An arginine on a helix of bacterial cyclic pyranopterin monophosphate synthase marks the site studied here. Other arginines lie nearby, along with small hydrophobic patches and exposed backbone, and an 89-residue minibinder is modelled against this mixed surface. Every structure and change in binding described below is a computer prediction, not an observation.

The target's sequence: MAKLSHVDGRGKAKMVDVGAKAVTRREAAASAFVKLGPATLRLVRRNALAKGDVLNTARLAGIQAAKRAFELIPLAHPIPLESVAVDLEVLKTGVRVRCRVAAEAKTGAEMEALTGAAVAALTVYDMVKAVERGAVIGRLRLEFKSGGKSGTFRRRP

The starting binder's sequence: SDWEIRTSDGRTYSLEELVEILMRDPEVMRVFAEVVADEENFYEGVEALEKEIARKYGPLAKDLRTGRILTPEESLAVVTNQLFPRVLQ

The predicted pose of the binder on its target:
């Protein structure tokens, strides 16, 4: 976080002061991709890895992480999430992770979505690394956000 | 890589050596070509490829220094994954 803050005009603060902001509905979605070999992906699909059910474990890890994003991202405000969904899709070249969140809050929820996607991807990596140490996590990105004064963002295809 | 793999005939190969042997095996490569040609049934094709490798060379055993022994199925996946970039390059 290197964003310069804007507060009541008495000086700069390192964390944005949201005290005077209204609570509004905030939505965000993020994605990540874990590039994996075809036989690793078959093991994932068949739930045949010795460490257990990769997709379900990663889904739960992402949900937990999204709710705890403020503990990991130093300048993020705590946000009481009303919903968190993490979906993982096994594709021919890897696993696509999507994390969607919603909250009534004074600040946006994009870091919660990004953190959920990131930790779900890390969990996939951890559970397959004995078979594929060279797995690559990439394309961690925000796909959508809505709410707040900065308006709506939607990543084009 | 540092992987050592023992095949059913008792011989030990590096991962790279075993992959080269598979690339010269006509039946393995015939099945590989079928997997690549049939995108709609890709995962079933990967399973068929692994079964052919296991039928002729398996079960595969690997010596792990990391404190966890891979199952034969996991060992087969390591070998099978390496075959794809070697053939498709």
């Amino acid at each position: 976080m290197a964003k310069l803050s804007h507060v009541d005009g008495r000086g700069k603060a390192k964390m944005v002061d949201v005290g005077a902001k209204a609570v509004t509905r905030r939505e965000a979605a993020a994605s990540a991709f874990v590039k994996l070999g075809p036989a690793t992906l078959r093991l994932v699909r068949r739930n045949a890895l010795a460490k257990g059910d990769v997709l379900n474990t990663a889904r739960l890890a992402g949900i937990q992480a999204a709710k705890r994003a403020f503990e990991l991202i130093p300048l993020a405000h705590p946000i009481p999430l009303e919903s968190v969904a993490v979906d993982l899709e096994v594709l021919k070249t890897g696993v696509r992770v999507r994390c969607r969140v919603a909250a009534e809050a004074k600040t946006g929820a994009e870091m919660e979505a990004l953190t959920g996607a990131a930790v779900a991807a890390l969990t996939v990596y951890d559970m397959v690394k004995a078979v594929e140490r060279g797995a690559v996590i990439g394309r961690l990105r925000l796909e959508f956000k809505s709410g707040g004064k900065s308006g709506t963002f939607r990543r084009r295809p | 890589s540092d992987w050592e793999i023992r095949t059913s005939d008792g011989r030990t190969y590096s991962l790279e050596e075993l992959v080269e042997i598979l690339m010269r095996d006509p039946e393995v490569m015939r099945v590989f070509a079928e997997v690549v040609a049939d995108e709609e049934n890709f995962y079933e094709g990967v399973e068929a490829l692994e079964k052919e490798i296991a039928r002729k060379y398996g079960p595969l055993a690997k010596d792990l220094r990391t404190g966890r022994i891979l199952t034969p199925e996991e060992s087969l996946a390591v070998v099978t994954n390496q075959l794809f970039p070697r053939v498709l390059q």

That arginine is the target's R42. The binder meets the site mainly with its third helix, which carries positions 42 to 50, and its fourth, which carries positions 73 to 85. Each candidate is made from the running best, initially the starting binder, and compared with it.

The first candidate changes Y to P at position 43, E to D at 50 and E to S at 73. The binder's Y43 lies against the target's R45 and hydrogen-bonds to its L91 backbone, while both glutamates pair with the target's R42. What these mutations do, basically, is cut predicted binding sharply. No reliable pose emerges. Proline may disturb the helix, and the shorter side chains may fall short of the arginine.

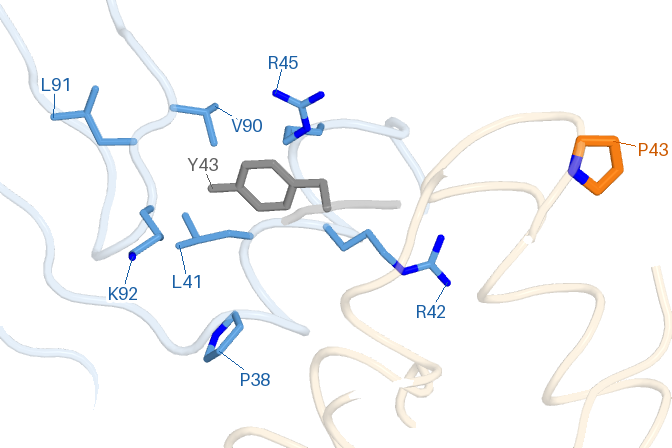
Y to P at 43, overlaid on the earlier pose near target R45 and L91, with the old side chain gray, the new one orange and target residues blue. Each close-up shows one of several predicted models, with close polar atoms joined by dashes; a bond that most other predictions lack is treated as absent in the text.

Next come Y to G at position 43 and N to T at 81. Besides the tyrosine, this replaces an asparagine that nestles against the target's G37 and A39 and hydrogen-bonds to the A39 backbone and to T40. Provided both mutations are present, the binder's hold is predicted to loosen greatly. Its placement becomes uncertain, perhaps because glycine offers no packing surface and threonine cannot reproduce the amide's bonds.

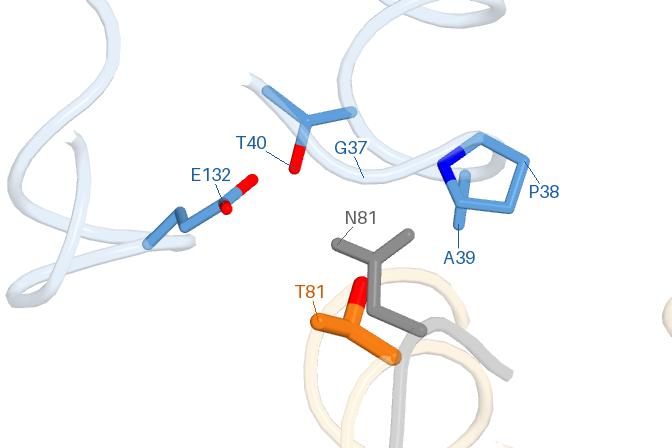
N to T at 81, beside target G37, A39 and T40.

Another candidate combines Y to E at position 43, A to Y at 77 and N to T at 81. The added site, A77, sits against the target's A39 and L43. The binder's modelled grip is thereby much weakened. With no dependable pose, crowding by a ring in alanine's place is only one possible cause.

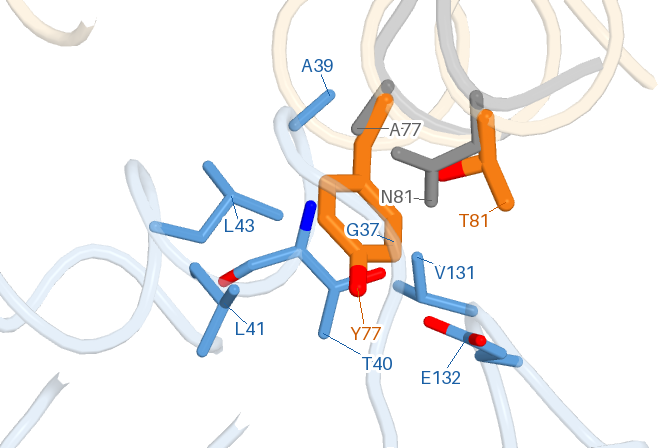
A to Y at 77 and N to T at 81, overlaid on the earlier pose near target A39, T40 and L43.

The binder then takes Y to R at position 43, L to V at 70 and F to Y at 84. Its L70 rests on the target's A130, and its F84 on the target's P38. What this set does is reduce predicted binding steeply. The model cannot settle on a complex. An arginine facing the target's R45 may be repelled, though the three effects cannot be separated.

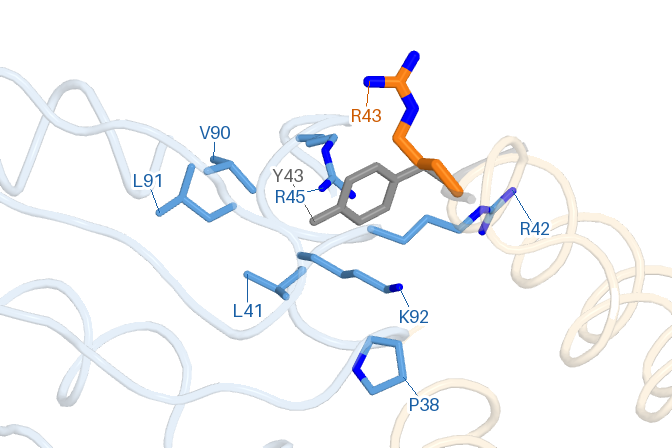
Y to R at 43, near target R42, R45 and L91.

N to L at position 81 is tried alone, replacing the amide that bonds to the target's A39 and T40. With it present, the hold is expected to loosen, and no trustworthy pose is found. Leucine is similar in size but cannot hydrogen-bond through its side chain, which suggests that filling the space is not enough.

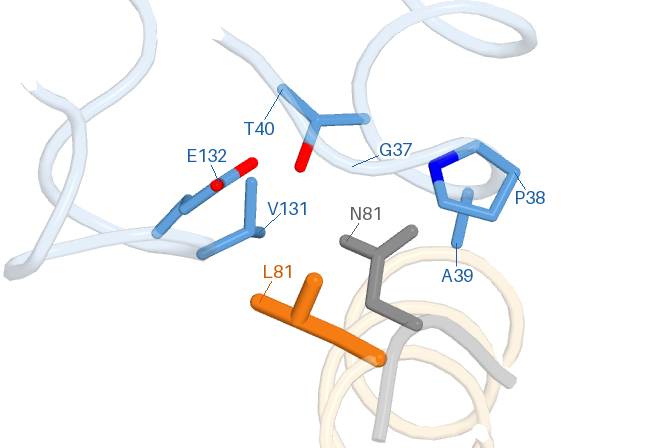
N to L at 81, beside target G37, A39 and T40.

E to I at position 73 replaces a glutamate that bridges to the target's R42 and R46 and leans on its L43. The computed grip is greatly loosened, and the binder has no clear placement. Removing a negative charge beside these arginines probably matters, and a branched isoleucine may also suit the helix less well.

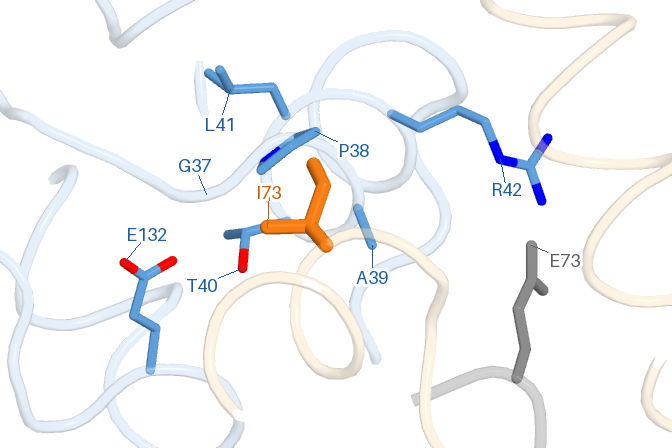
E to I at 73, overlaid on the earlier pose, with target A39, T40 and R42 drawn.

The next candidate changes Y to F at position 43, E to A at 73 and N to M at 81, stripping the polar groups from residues that touch the target's R45, R46 and T40 respectively. What this does is lower predicted binding by a wide margin. The pose is again unresolved. Changes at 73 and 81 have each been costly alone, so little can be concluded about phenylalanine.

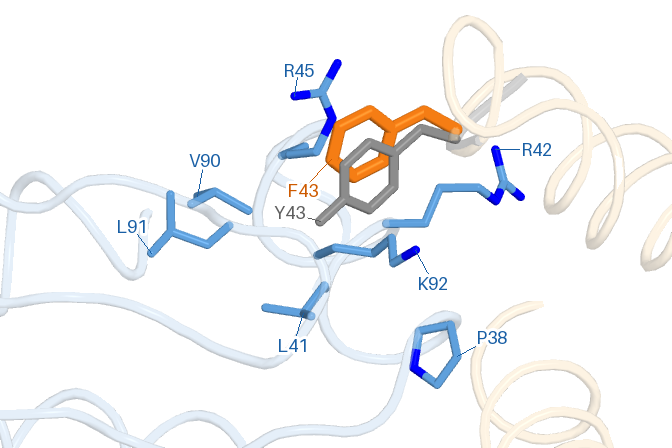
Y to F at 43, overlaid on the earlier pose near target R45, V90 and L91.

P to R at position 85 alters a fourth-helix residue with no lasting target contact. Provided it is present, the hold is predicted to tighten greatly, and this candidate becomes the running best. R85 forms a salt bridge with the target's E132, and removing proline may also relax the helix. The gain comes despite other shifts: the binder's R65 nears the like-charged target R133, its L70 eases off target A130, and its E73 loses the bridge to target R42 and most contact with L43.

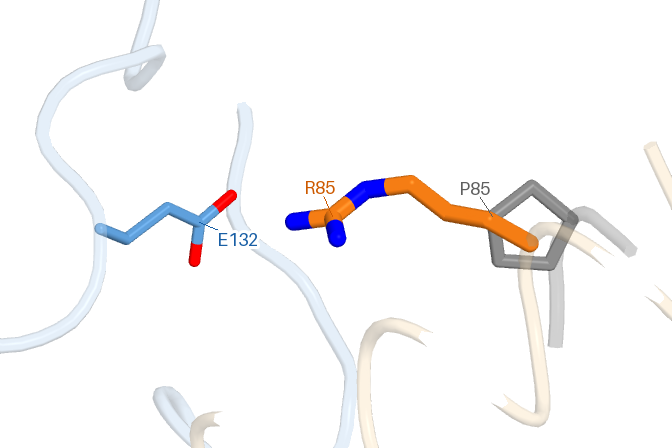
P to R at 85, with target E132.

With R85 carried forward, N to H at position 81 replaces the asparagine still bonded to the target's A39 and T40. The modelled grip is thereby much reduced, with no convincing pose. Histidine can hydrogen-bond, but its ring probably cannot match the amide's geometry so close to the target backbone.

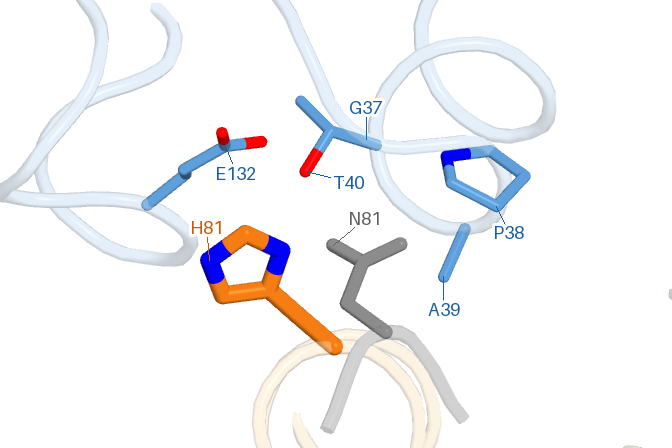
N to H at 81, beside target G37, A39 and T40.

The following candidate changes E to Q at position 73, E to P at 74 and V to H at 78. E73 grazes the target's L43, E74 hydrogen-bonds to the target's A50 backbone, and both E74 and V78 cover its V131. What the trio does is reduce predicted binding. Q73 settles against L43, but P74 and H78 only brush V131, the A50 bond disappears, and the binder's A77 loses its packing. Proline may be unseating this stretch of helix.

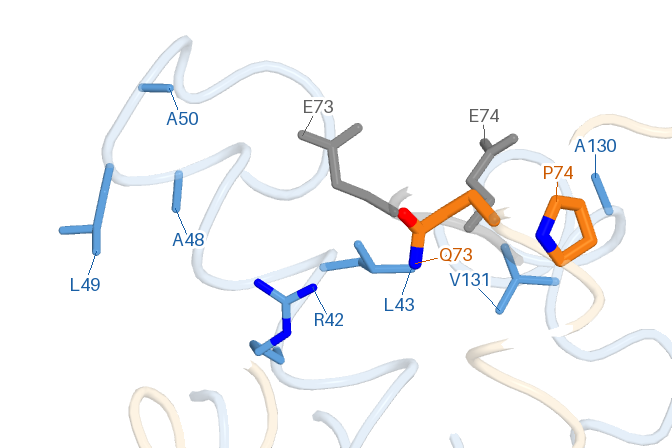
E to P at 74 and E to Q at 73, near target L43, A50 and V131.

Next are V to R at position 46, L to I at 70 and N to I at 81. V46 rests on the target's R42, L70 skims its A130, and N81 bonds to its A39 and T40. With all three present, the hold is expected to slacken greatly. No pose is dependable. Losing the amide could suffice, and an arginine beside R42 may add repulsion.

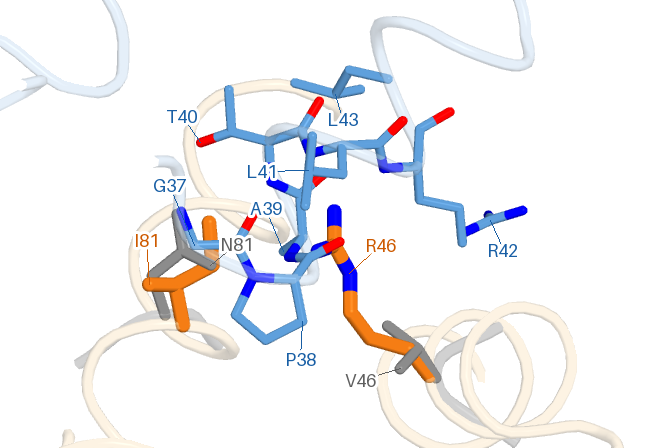
N to I at 81 and V to R at 46, overlaid on the earlier pose near target A39, T40 and R42.

V to Y at position 46 enlarges the valine lying on the target's R42. The computed grip is thereby weakened severely. Y46 keeps that contact, reaches the target's P38 and A39 and hydrogen-bonds to the A39 backbone, while the binder's Y43 loses touch with target L41. The added contacts do not explain the loss, although the ring may wedge its helix out of position.

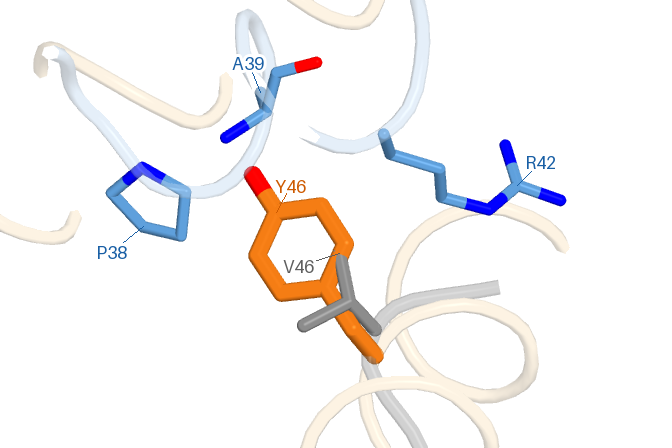
V to Y at 46, with target P38, A39 and R42.

Another candidate pairs E to Q at position 47 with V to I at 78. E47 now forms a salt bridge with the target's R42, and V78 touches its V131. What the pair does is lessen predicted binding. Both new side chains keep their packing, but neutral glutamine cannot keep the salt bridge, the likelier source of the cost.

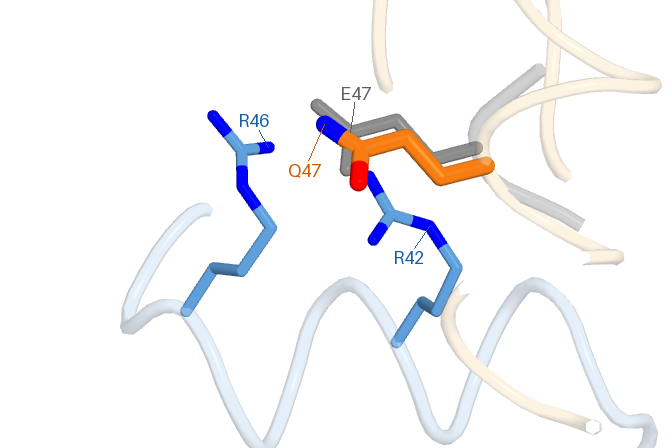
E to Q at 47, near target R42 and R46.

The binder next receives W to L at position 3, L to K at 60 and T to V at 80. W3 brushes the target's A130 and V131, L60 has no regular target contact, and T80 lies on the target's A39. Provided these mutations are present, the modelled hold loosens. V80 still meets A39, while L3 and K60 stay clear of the target. The contacts explain little; the two strand mutations might disturb the binder's own fold.

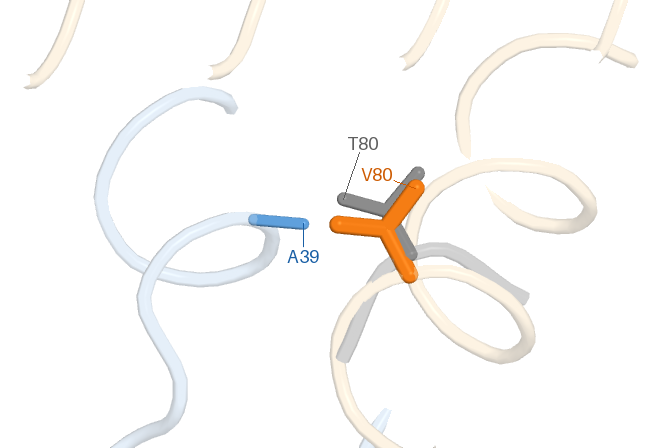
T to V at 80, with target A39.

F to L at position 42 comes with E to L at 74. The binder's F42 lies against the target's P38 and K92, and E74 meets its A50 backbone and V131. The predicted grip is thereby tightened, making this the running best. The binder's L42 keeps only K92. L74 gives up the hydrogen bond but spans the target's L43 and V131, and E73 regains its packing on L43. Better hydrophobic coverage may help, though neither mutation is tested alone.

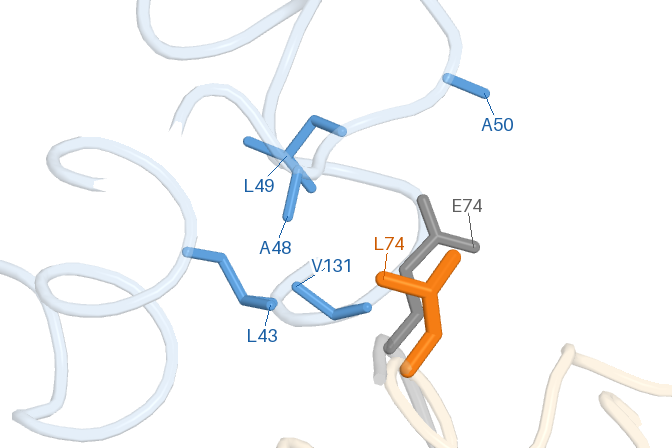
E to L at 74, near target L43, A50 and V131.

On that background come E to A at position 50, E to K at 73 and V to Q at 78. The glutamates pair with the target's R42 and R46 respectively, and the valine covers its V131. What these mutations do is cut expected binding heavily, leaving no credible pose. Removing one negative charge and reversing another probably sets the binder against the arginines.

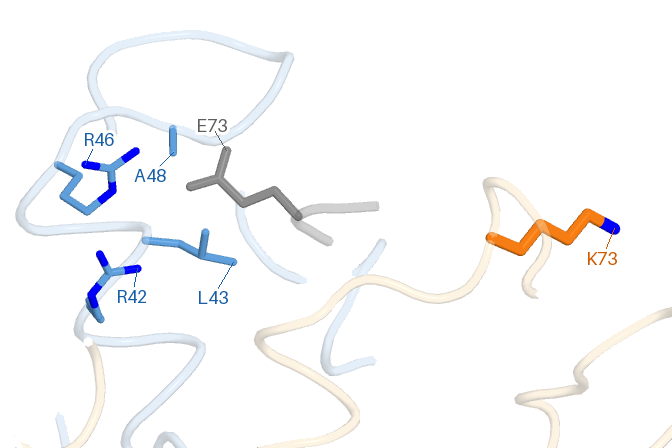
E to K at 73, overlaid on the earlier pose near target R42, L43 and R46.

V to W at position 78 replaces the same valine on the target's V131. With it present, the hold is predicted to loosen greatly. Despite its size, W78 hardly reaches V131. The binder's L42 also leaves target K92, and a salt bridge between its D2 and target R133 breaks, suggesting that the bulky ring shifts the whole binder.

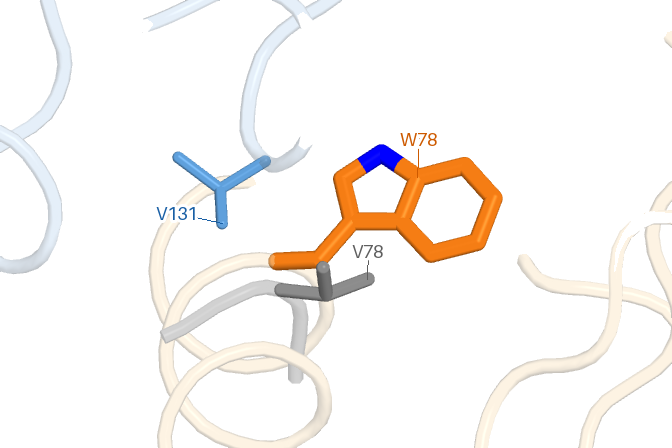
V to W at 78, with target V131.

The next candidate changes D to N at position 2, Y to F at 43 and L back to E at 74. D2 pairs with the target's R133; Y43 lies on its L41, R42 and R45 and bonds to its L91 backbone; L74 spans its L43 and V131. The modelled grip is thereby tightened, and this becomes the running best. N2 makes no lasting contact, F43 trades the hydrogen bond for packing on target V90, and E74 recovers the A50 bond, while E73 slips off target L43. The tyrosine hydroxyl appears dispensable, but no single mutation can claim the gain.

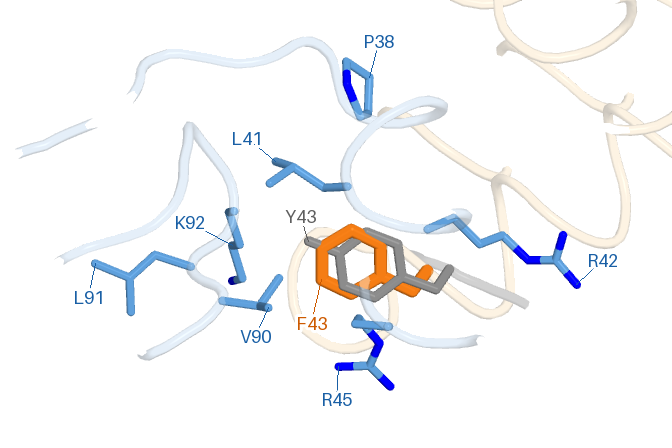
Y to F at 43, near target L41, R42, R45 and V90.

This candidate is the best overall, with a confidently modelled interface and far stronger predicted binding than the start. It retains D to N at position 2, F to L at 42, Y to F at 43 and P to R at 85.

Its sequence: SNWEIRTSDGRTYSLEELVEILMRDPEVMRVFAEVVADEENLFEGVEALEKEIARKYGPLAKDLRTGRILTPEESLAVVTNQLFRRVLQ

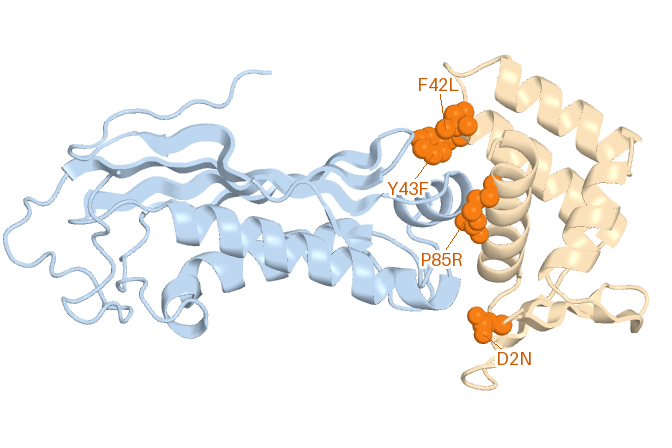
The final complex, with the target pale blue, the binder pale orange and side chains that differ from the start as orange spheres.

The predictions favor a binder that answers the target's arginines with glutamates: at positions 47 and 50 for R42, and at 73 for R46. They favor asparagine at 81, bonded to the target's A39 and T40, since every replacement tried belongs to a poorer candidate. Position 43 appears to suit an aromatic ring against the target's L41, R42 and R45, while 74 accommodates either glutamate for the A50 backbone or leucine for hydrophobic packing. Arginine in place of proline at 85 gives the largest predicted gain, although its bridge to target E132 is not among the final model's steady contacts.

Compact side chains at 46, 77 and 78 suit the surface formed by the target's A39, R42, L43 and V131, with leucine at 42 and phenylalanine at 84 covering its K92 and P38. The predictions argue against large rings at 46 and 78 and, less directly, against proline in the contact helices or positive charges facing the target's R42, R45 and R46.